# A nanobody on a PAS fold-4 domain, side chain by side chain

The surface this nanobody covers is a stretch of helix and the loops around it, on a PAS fold-4 domain-containing protein from Alphaproteobacteria. The helix presents aromatic and aliphatic side chains, while the loops offer exposed backbone and some charged groups.

Target sequence: MRHPKLKALYGLWLRLCAGGSFPALDGMSPADLRPWLDNMAILGLDETGGYVYRYYSPAYASAFGGDLTGCTLARIAADRAAVLAAEYDAVRADRLPVSRVYTAMFDGEQQTWERLVLPFFDLDGEVSKLLVAAYRVDA

Starting nanobody: QVQLQESGGGLVQAGGSLRLSCAASGSISPNAPVGWYRQAPGKQREFVAISHGDVTTYAGSVKGRFTISRDNAKNTVYLQMNSLEPEDTAVYYCNVMKGRNWYWGQGTQVTVSA

Folding the sequences together gives this model.
Amino acid sequence: MRHPKLKALYGLWLRLCAGGSFPALDGMSPADLRPWLDNMAILGLDETGGYVYRYYSPAYASAFGGDLTGCTLARIAADRAAVLAAEYDAVRADRLPVSRVYTAMFDGEQQTWERLVLPFFDLDGEVSKLLVAAYRVDA
Amino acid sequence: QVQLQESGGGLVQAGGSLRLSCAASGSISPNAPVGWYRQAPGKQREFVAISHGDVTTYAGSVKGRFTISRDNAKNTVYLQMNSLEPEDTAVYYCNVMKGRNWYWGQGTQVTVSA
């Protein structure tokens, strides 16, 4: 993992594991996430088990074509939504963070990004939220 | 199921060093979070160090003195403890996340004399 902001966010997730805990968002304040709020989204699950954006940073709304808060992955191009859903499904099944470096075209420019997906757990020990953070990195 | 066994504890003078080992008796994902914790008499168990992938984090009281490391081929986690102080005296435990559970070792005693 390359980006120092993502390393720090991963470190926070690991510290929430301290004492044999499984990280939960409900006990966190907005101040705990302030360093990352402009570069993150939070997904929850709807009643069908589909992904819904519960938080979508303003910088993502500007960079990726609109605010997706309250929307499902259906608002994203089908091929990209399928890739994201598969990654989110893997994180829920494995119960462990995943990071990926990817290069794609954004705004007519080839850009390289690093994405971290963090699972967060409810009181029953199930993954109930995903925190997704992404930063532009060098190729 | 994972069973963990710590070793390497003992009596050491202040300023000394110890290396703790945590051997696992089951498959551990190379990507599983692994950690070290300690409990002094009459106190709550406290965080020491945790590692996942290439990311590590430490309690402030041990940062710069302790180093967590991992040998996936040997299924073993290490804690190198340098510049030991009497306040480091505790039973040290390792743990690992696998599936829906954290698995804990039985602990190893570290005693640092003045």

Residues are numbered sequentially along each chain, without an antibody numbering scheme. Every structure and outcome here comes from a prediction model, and no binding was measured. In each round, a script makes substitutions in the running best, and the variant is compared with that design.

## CDR1 and CDR3 along the target's loops

What happens when the nanobody takes p.Pro33Tyr/p.Arg100Gln? The pair is computed to be strongly unfavorable, and the starting design stays. The model cannot place the variant with confidence. Originally, Pro33 rests against the target's Trp13, Leu14 and Leu96, while Arg100 forms a salt bridge with the target's Glu126. Tyrosine may crowd the first site and glutamine removes the charge from the second, but their effects cannot be separated.

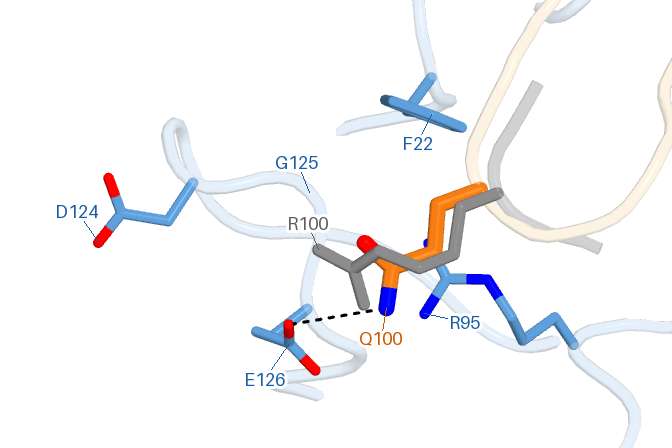
The p.Arg100Gln site near Arg95 and Glu126, with the old side chain in gray, the new one in orange and target residues in blue. Dashes in these pictures mark polar contacts in a single prediction; the discussion ignores those that don't recur across predictions.

How does p.Asn31Arg/p.Gly53Asp fare? It is computed to be favorable and becomes the running best. Where Asn31 only grazes the target's Leu96 and Pro97, arginine lies against Leu96 and hydrogen-bonds to the Pro97 backbone. In CDR2, Asp53 adds a hydrogen bond to the target's Tyr10, where glycine had no stable contact. The binder's Thr57 loses its hydrogen bond to the target's Arg15. Either new side chain, or both, could account for the gain.

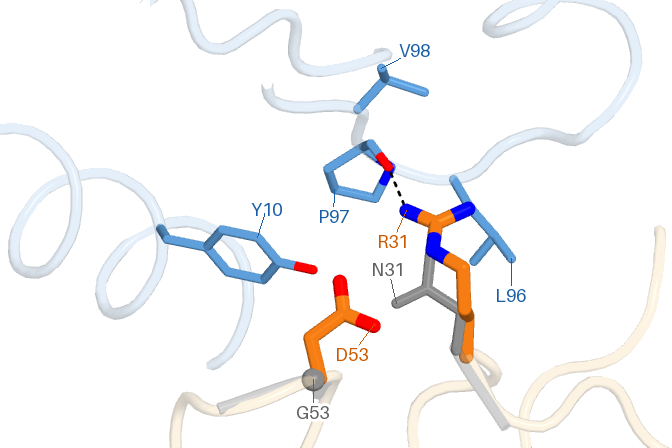
The p.Asn31Arg/p.Gly53Asp substitutions with the target's Tyr10, Leu96 and Pro97.

What does p.Asn101Phe do in CDR3? Its computed effect is neutral, so it is not kept. Both asparagine and phenylalanine merely brush the target's Phe22, and a hydrophobic ring presumably has little to offer unless it is buried.

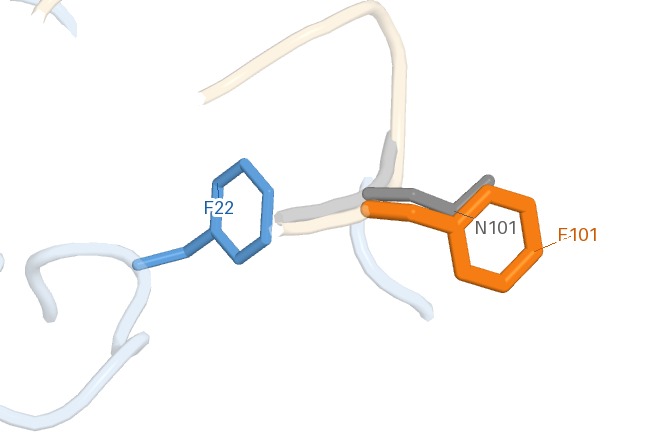
The p.Asn101Phe substitution beside the target's Phe22.

## CDR2 and CDR1 around Tyr10 and Leu14

And p.His52Gln, in CDR2? This substitution is computed to be strongly favorable and joins the running best. Glutamine keeps histidine's hydrogen bond to the target's Tyr10 and its packing on Tyr10 and Leu14, but gives up contact with Pro97. The binder's Phe47 also comes to rest against the target's Arg15. A flexible, neutral amide may suit this site better than a rigid ring, though the contacts alone do not explain so large a gain.

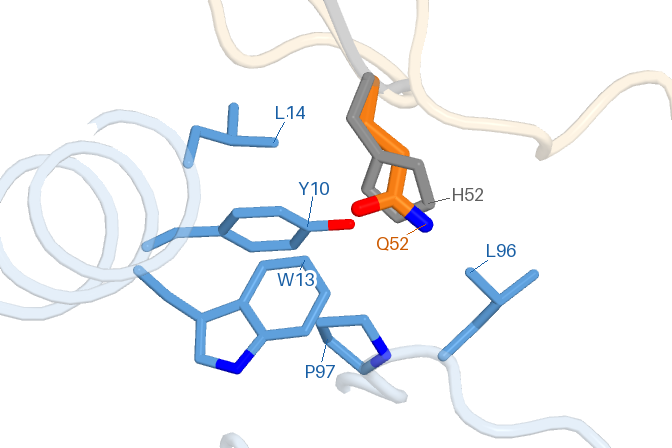
The p.His52Gln substitution among the target's Tyr10, Leu14 and Pro97.

Further along that loop, what comes of p.Asp54Asn/p.Val55Gly? The computed result is highly unfavorable, with no reliable docking, and the pair is dropped. In the running best, Asp54 hydrogen-bonds to the backbone of the target's Met1, and Val55 covers the target's Tyr10 and Leu14. Glycine removes that hydrophobic cover and may loosen the loop, but the lost charge at 54 could also contribute.

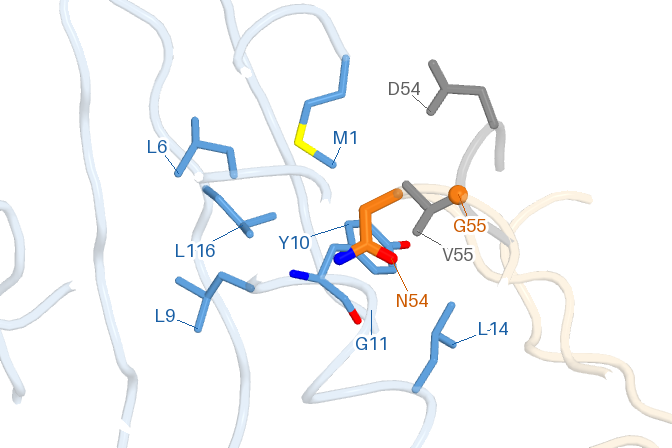
The p.Asp54Asn/p.Val55Gly variant laid onto the earlier design's pose, near the target's Met1, Tyr10 and Leu14.

Does p.Pro33Ile shift the balance? The prediction is essentially unchanged, and proline stays. At this stage proline contacts only Leu96 on the target, while isoleucine also reaches Trp13 and Leu14. The binder's Met97 picks up Leu96 too, but its Trp102 loses a hydrogen bond to the backbone of the target's Ser21. These changes may offset one another.

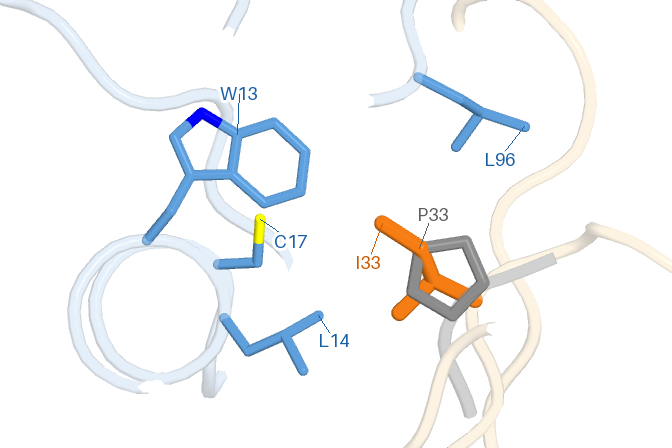
The p.Pro33Ile substitution with the target's Trp13, Leu14 and Leu96.

What about p.Arg31Lys/p.Ser51Leu? Together they are computed to be very unfavorable and are discarded. Lysine keeps the positive charge but misses arginine's hydrogen bond to the target's Pro97 backbone, only skimming Leu96. Ser51 had a faint contact with the target's Leu14, and leucine holds none. Elsewhere, the binder's Asp54 lets go of Met1, and its Trp102 gains a hydrogen bond to the target's Gly20 backbone. The lost Pro97 bond is a plausible cause, although this round does not isolate it.

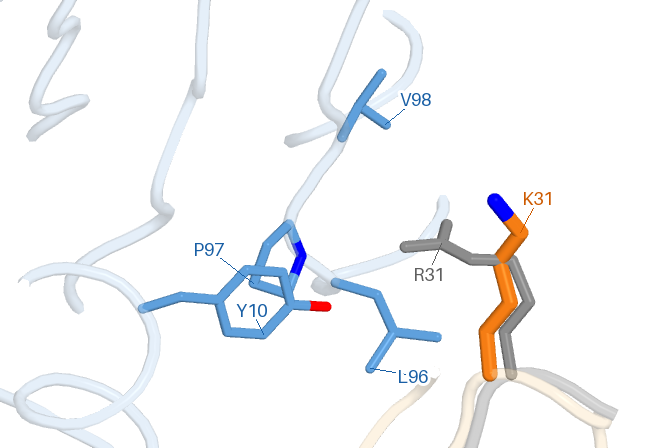
The p.Arg31Lys site beside the target's Leu96 and Pro97.

## CDR3 between Phe22 and Arg95

How does the interface respond to p.Met97Asp/p.Arg100Trp? The model computes a sharply unfavorable effect and finds no convincing pose, so neither is retained. The binder's Met97 ordinarily lies on the target's Phe22, a poor neighbor for a carboxylate. Arg100 pairs with the target's Glu126 and by now also hydrogen-bonds to the Gly125 backbone, while tryptophan cannot form a salt bridge. Either substitution might be enough to disrupt the site.

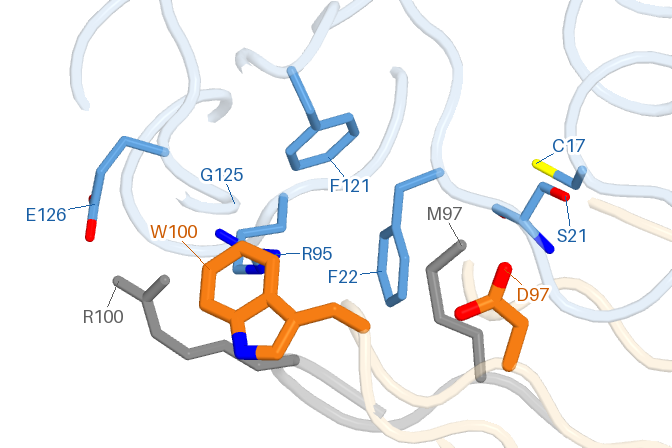
The p.Met97Asp/p.Arg100Trp variant laid onto the earlier design's pose, with the target's Phe22, Gly125 and Glu126.

What follows from p.Gly99Tyr? It is computed to be unfavorable, and glycine remains. The binder's backbone hydrogen bond to the target's Arg95 survives, and the new ring adds packing against that residue, so the contacts do not account for the decline. One possibility is that this turn in CDR3 prefers backbone angles that glycine adopts most easily.

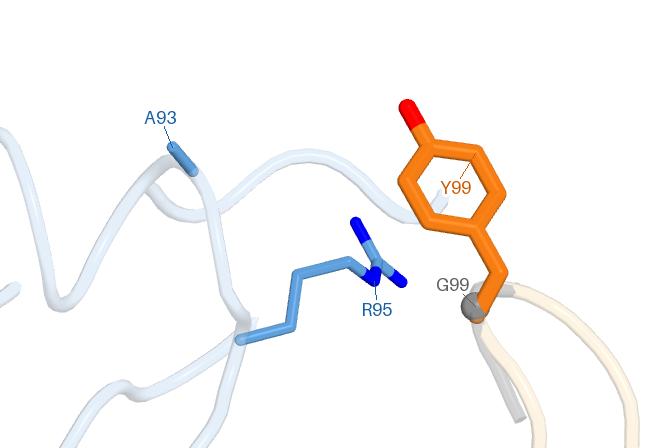
The p.Gly99Tyr substitution near the target's Ala93 and Arg95.

## The Tyr10 and Pro97 patch

Back in CDR2, how does p.Gln52Asp compare? The computed effect is unfavorable, leaving glutamine in place. Aspartate still hydrogen-bonds to the target's Tyr10 and packs on Tyr10 and Leu14, but the binder's Asp53 and Asp54 lose their hydrogen bonds to Tyr10 and Met1. New contacts from binder to target (Pro33 to Leu14, Met97 to Leu96, Trp102 to the Gly20 backbone) do not make up the difference. A shorter, negatively charged side chain beside two other aspartates may distort the loop.

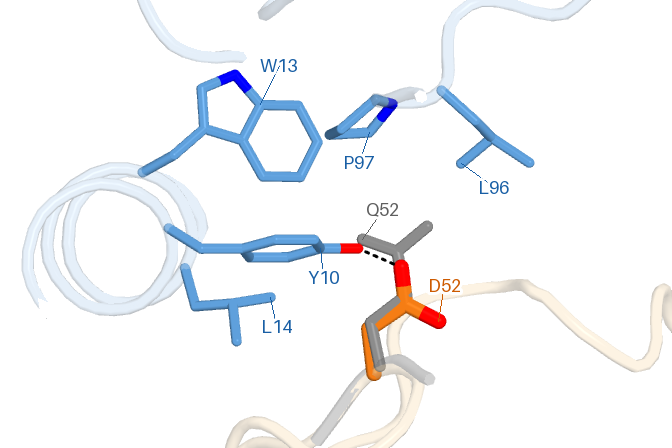
The p.Gln52Asp substitution with the target's Tyr10 and Leu14.

Where does p.Arg31His/p.Gly99Ala lead? This pair is computed to be deeply unfavorable and is set aside. The predicted binding mode becomes too uncertain to read. Histidine probably cannot reach the target's Pro97 backbone as arginine does, and alanine may constrain the turn that hydrogen-bonds to the target's Arg95. How much each contributes is unknown.

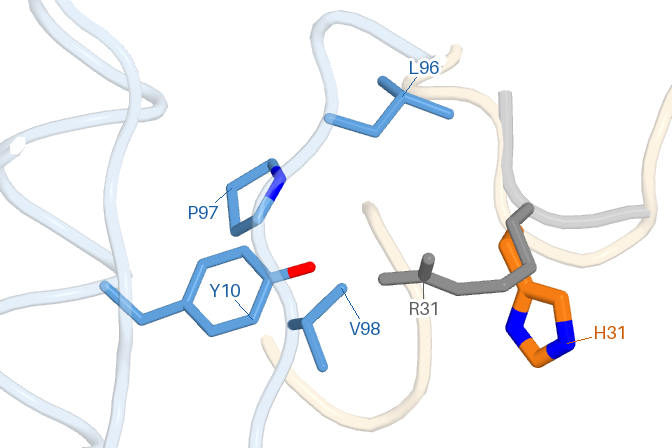
The p.Arg31His site near the target's Leu96 and Pro97.

## The margins at Phe22 and Leu14

Does p.Asn101Trp make a difference? No appreciable change is computed, and asparagine stays. Like asparagine and phenylalanine, tryptophan makes only glancing contact with the target's Phe22. Such different side chains performing alike suggests that position 101 lies outside the working interface.

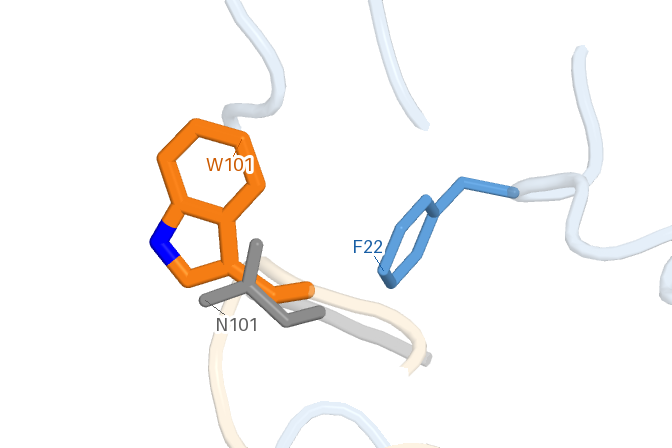
The p.Asn101Trp substitution beside the target's Phe22.

And p.Ser51Ile? It too is computed to be neutral and is not carried forward. Serine's faint contact with the target's Leu14 disappears, as does the hydrogen bond from the binder's Asp54 to Met1, which suggests that neither is essential. Since isoleucine is tolerated, the earlier decline with p.Arg31Lys/p.Ser51Leu looks more attributable to lysine, although leucine was never tried alone.

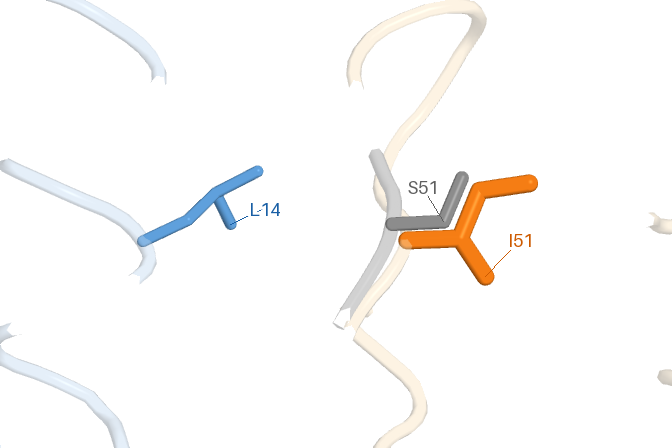
The p.Ser51Ile substitution near the target's Leu14.

## The loop backbone at Pro97 and Gly125

What is the effect of p.Arg31Val? The substitution is computed to be strongly unfavorable, so arginine is retained. Valine has no side-chain donor for the target's Pro97 backbone and only grazes Leu96, while the binder's Pro33 gains contact with Leu14. This round isolates position 31. Together with the lysine and histidine variants, it suggests that the site needs the reach and hydrogen-bonding geometry of arginine's guanidinium group.

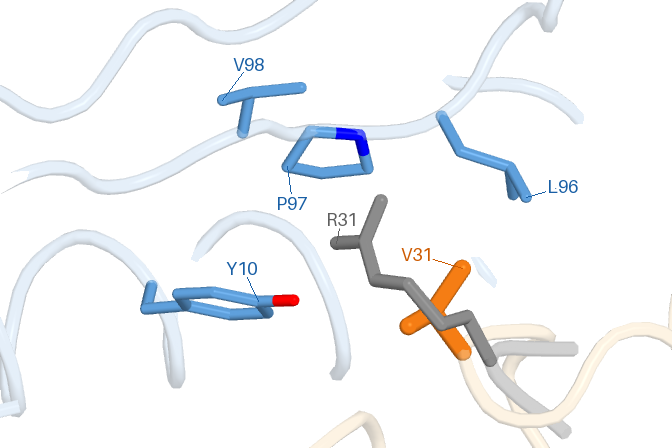
The p.Arg31Val substitution with the target's Leu96 and Pro97.

How does p.Arg100Leu turn out? On its own it is computed to be severely unfavorable, with no trustworthy placement on the target, and it is rejected. Arginine packs against the target's Arg95 despite their like charges, while engaging Glu126 and the Gly125 backbone. Leucine could supply only the packing. The glutamine and tryptophan variants also lack the positive charge and also lose a clear pose, consistent with the salt bridge acting as an anchor.

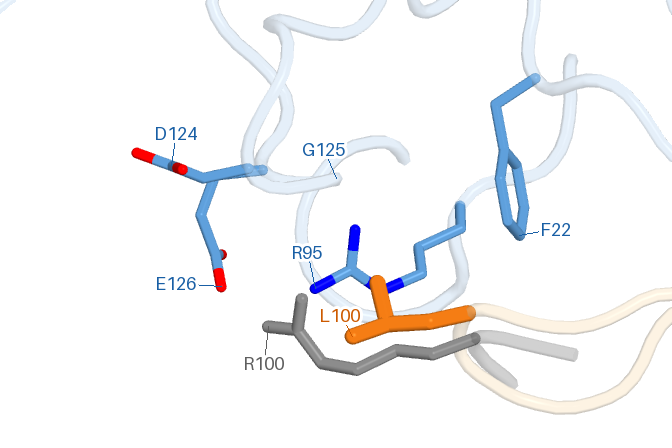
The p.Arg100Leu substitution among the target's Arg95, Gly125 and Glu126.

## CDR2 on the helix face

What does p.Thr57Val bring? A favorable effect is computed, and the variant becomes the running best. Threonine leans on the target's Arg15, having lost its hydrogen bond there earlier. Valine, similar in shape but with a methyl in place of the hydroxyl, settles against the target's Gly11. Glycine leaves the helix surface open, and a small nonpolar group may fit there better than a hydroxyl with no target partner.

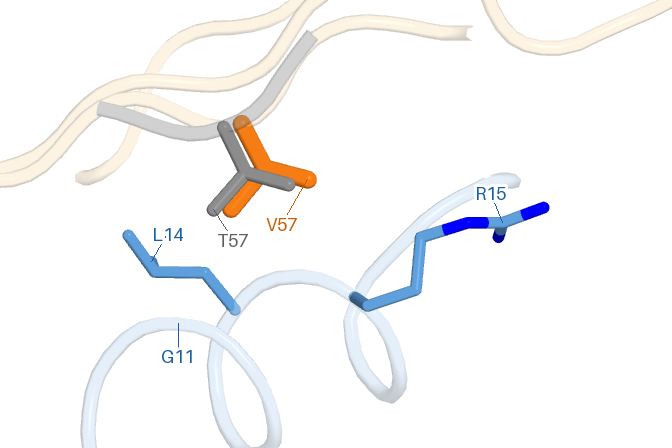
The p.Thr57Val substitution with the target's Gly11, Leu14 and Arg15.

With Val57 in place, what happens on p.Gln52His? Restoring histidine is computed to be markedly unfavorable, and glutamine stays. The ring keeps the hydrogen bond to the target's Tyr10 and the packing on Tyr10 and Leu14, and extends to Leu96 and Pro97. The binder's Arg31 gains contact with Leu96, and its Val57 with Leu14. These additions do not explain the decline, but glutamine now outperforms histidine in two backgrounds, perhaps because it fits with less strain.

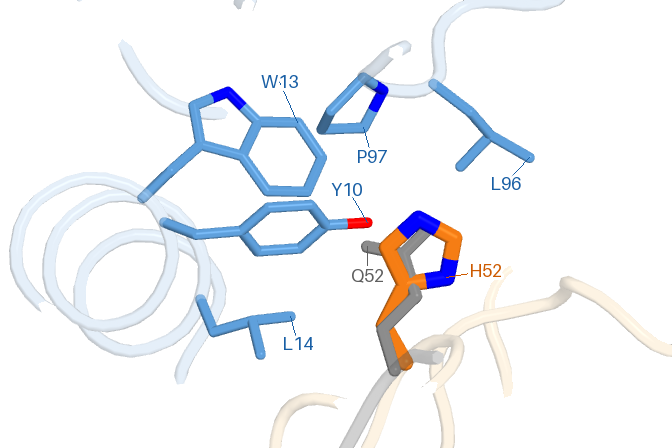
The p.Gln52His substitution among the target's Tyr10, Leu14, Leu96 and Pro97.

## What this surface asks of a binder

The best design overall carries p.Asn31Arg/p.His52Gln/p.Gly53Asp/p.Thr57Val. It is computed to be much more favorable than the start, and its interface is modelled with confidence.

Final nanobody: QVQLQESGGGLVQAGGSLRLSCAASGSISPRAPVGWYRQAPGKQREFVAISQDDVTVYAGSVKGRFTISRDNAKNTVYLQMNSLEPEDTAVYYCNVMKGRNWYWGQGTQVTVSA

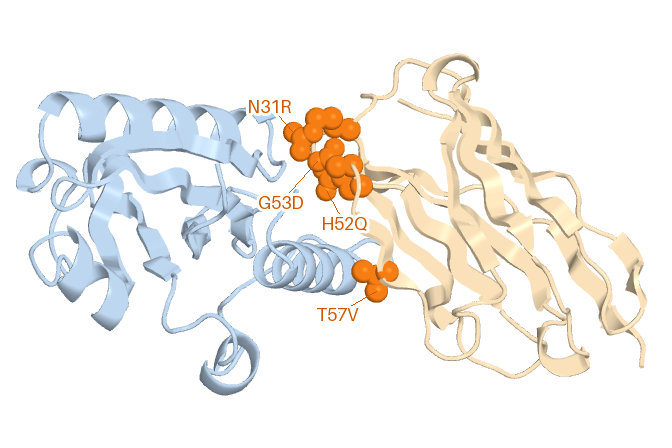
The whole final complex, with the target in pale blue, the binder in pale orange and the side chains that differ from the start as orange spheres.

On the target's loops, the predictions favor arginine at binder position 31, reaching the Pro97 backbone, and at 100, engaging Gly125 and Glu126. Glycine is preferred at 99, where the binder's backbone meets Arg95.

On the helix, they favor a neutral, flexible glutamine at 52, against the target's Tyr10 and Leu14, and a small nonpolar valine at 57, over Gly11. The binder's Asp53 also hydrogen-bonds to Tyr10 and its Val55 covers Tyr10 and Leu14, though neither was tested alone.

The rest of the modelled interface is largely hydrophobic. The binder's Met97 and Trp102 lie on Phe22, and its Tyr37, Phe47, Ile50 and Trp104 cover the stretch from Leu14 to Gly19. Of these, only Met97 was varied, and only in a pair.

The predictions argue against replacing either arginine, putting histidine or aspartate at 52, or adding bulk at 99. Isoleucine at 33 or 51 and aromatic rings at 101 bring no computed gain. On this surface, the models appear to reward well-placed polar groups and a close fit more than extra contact.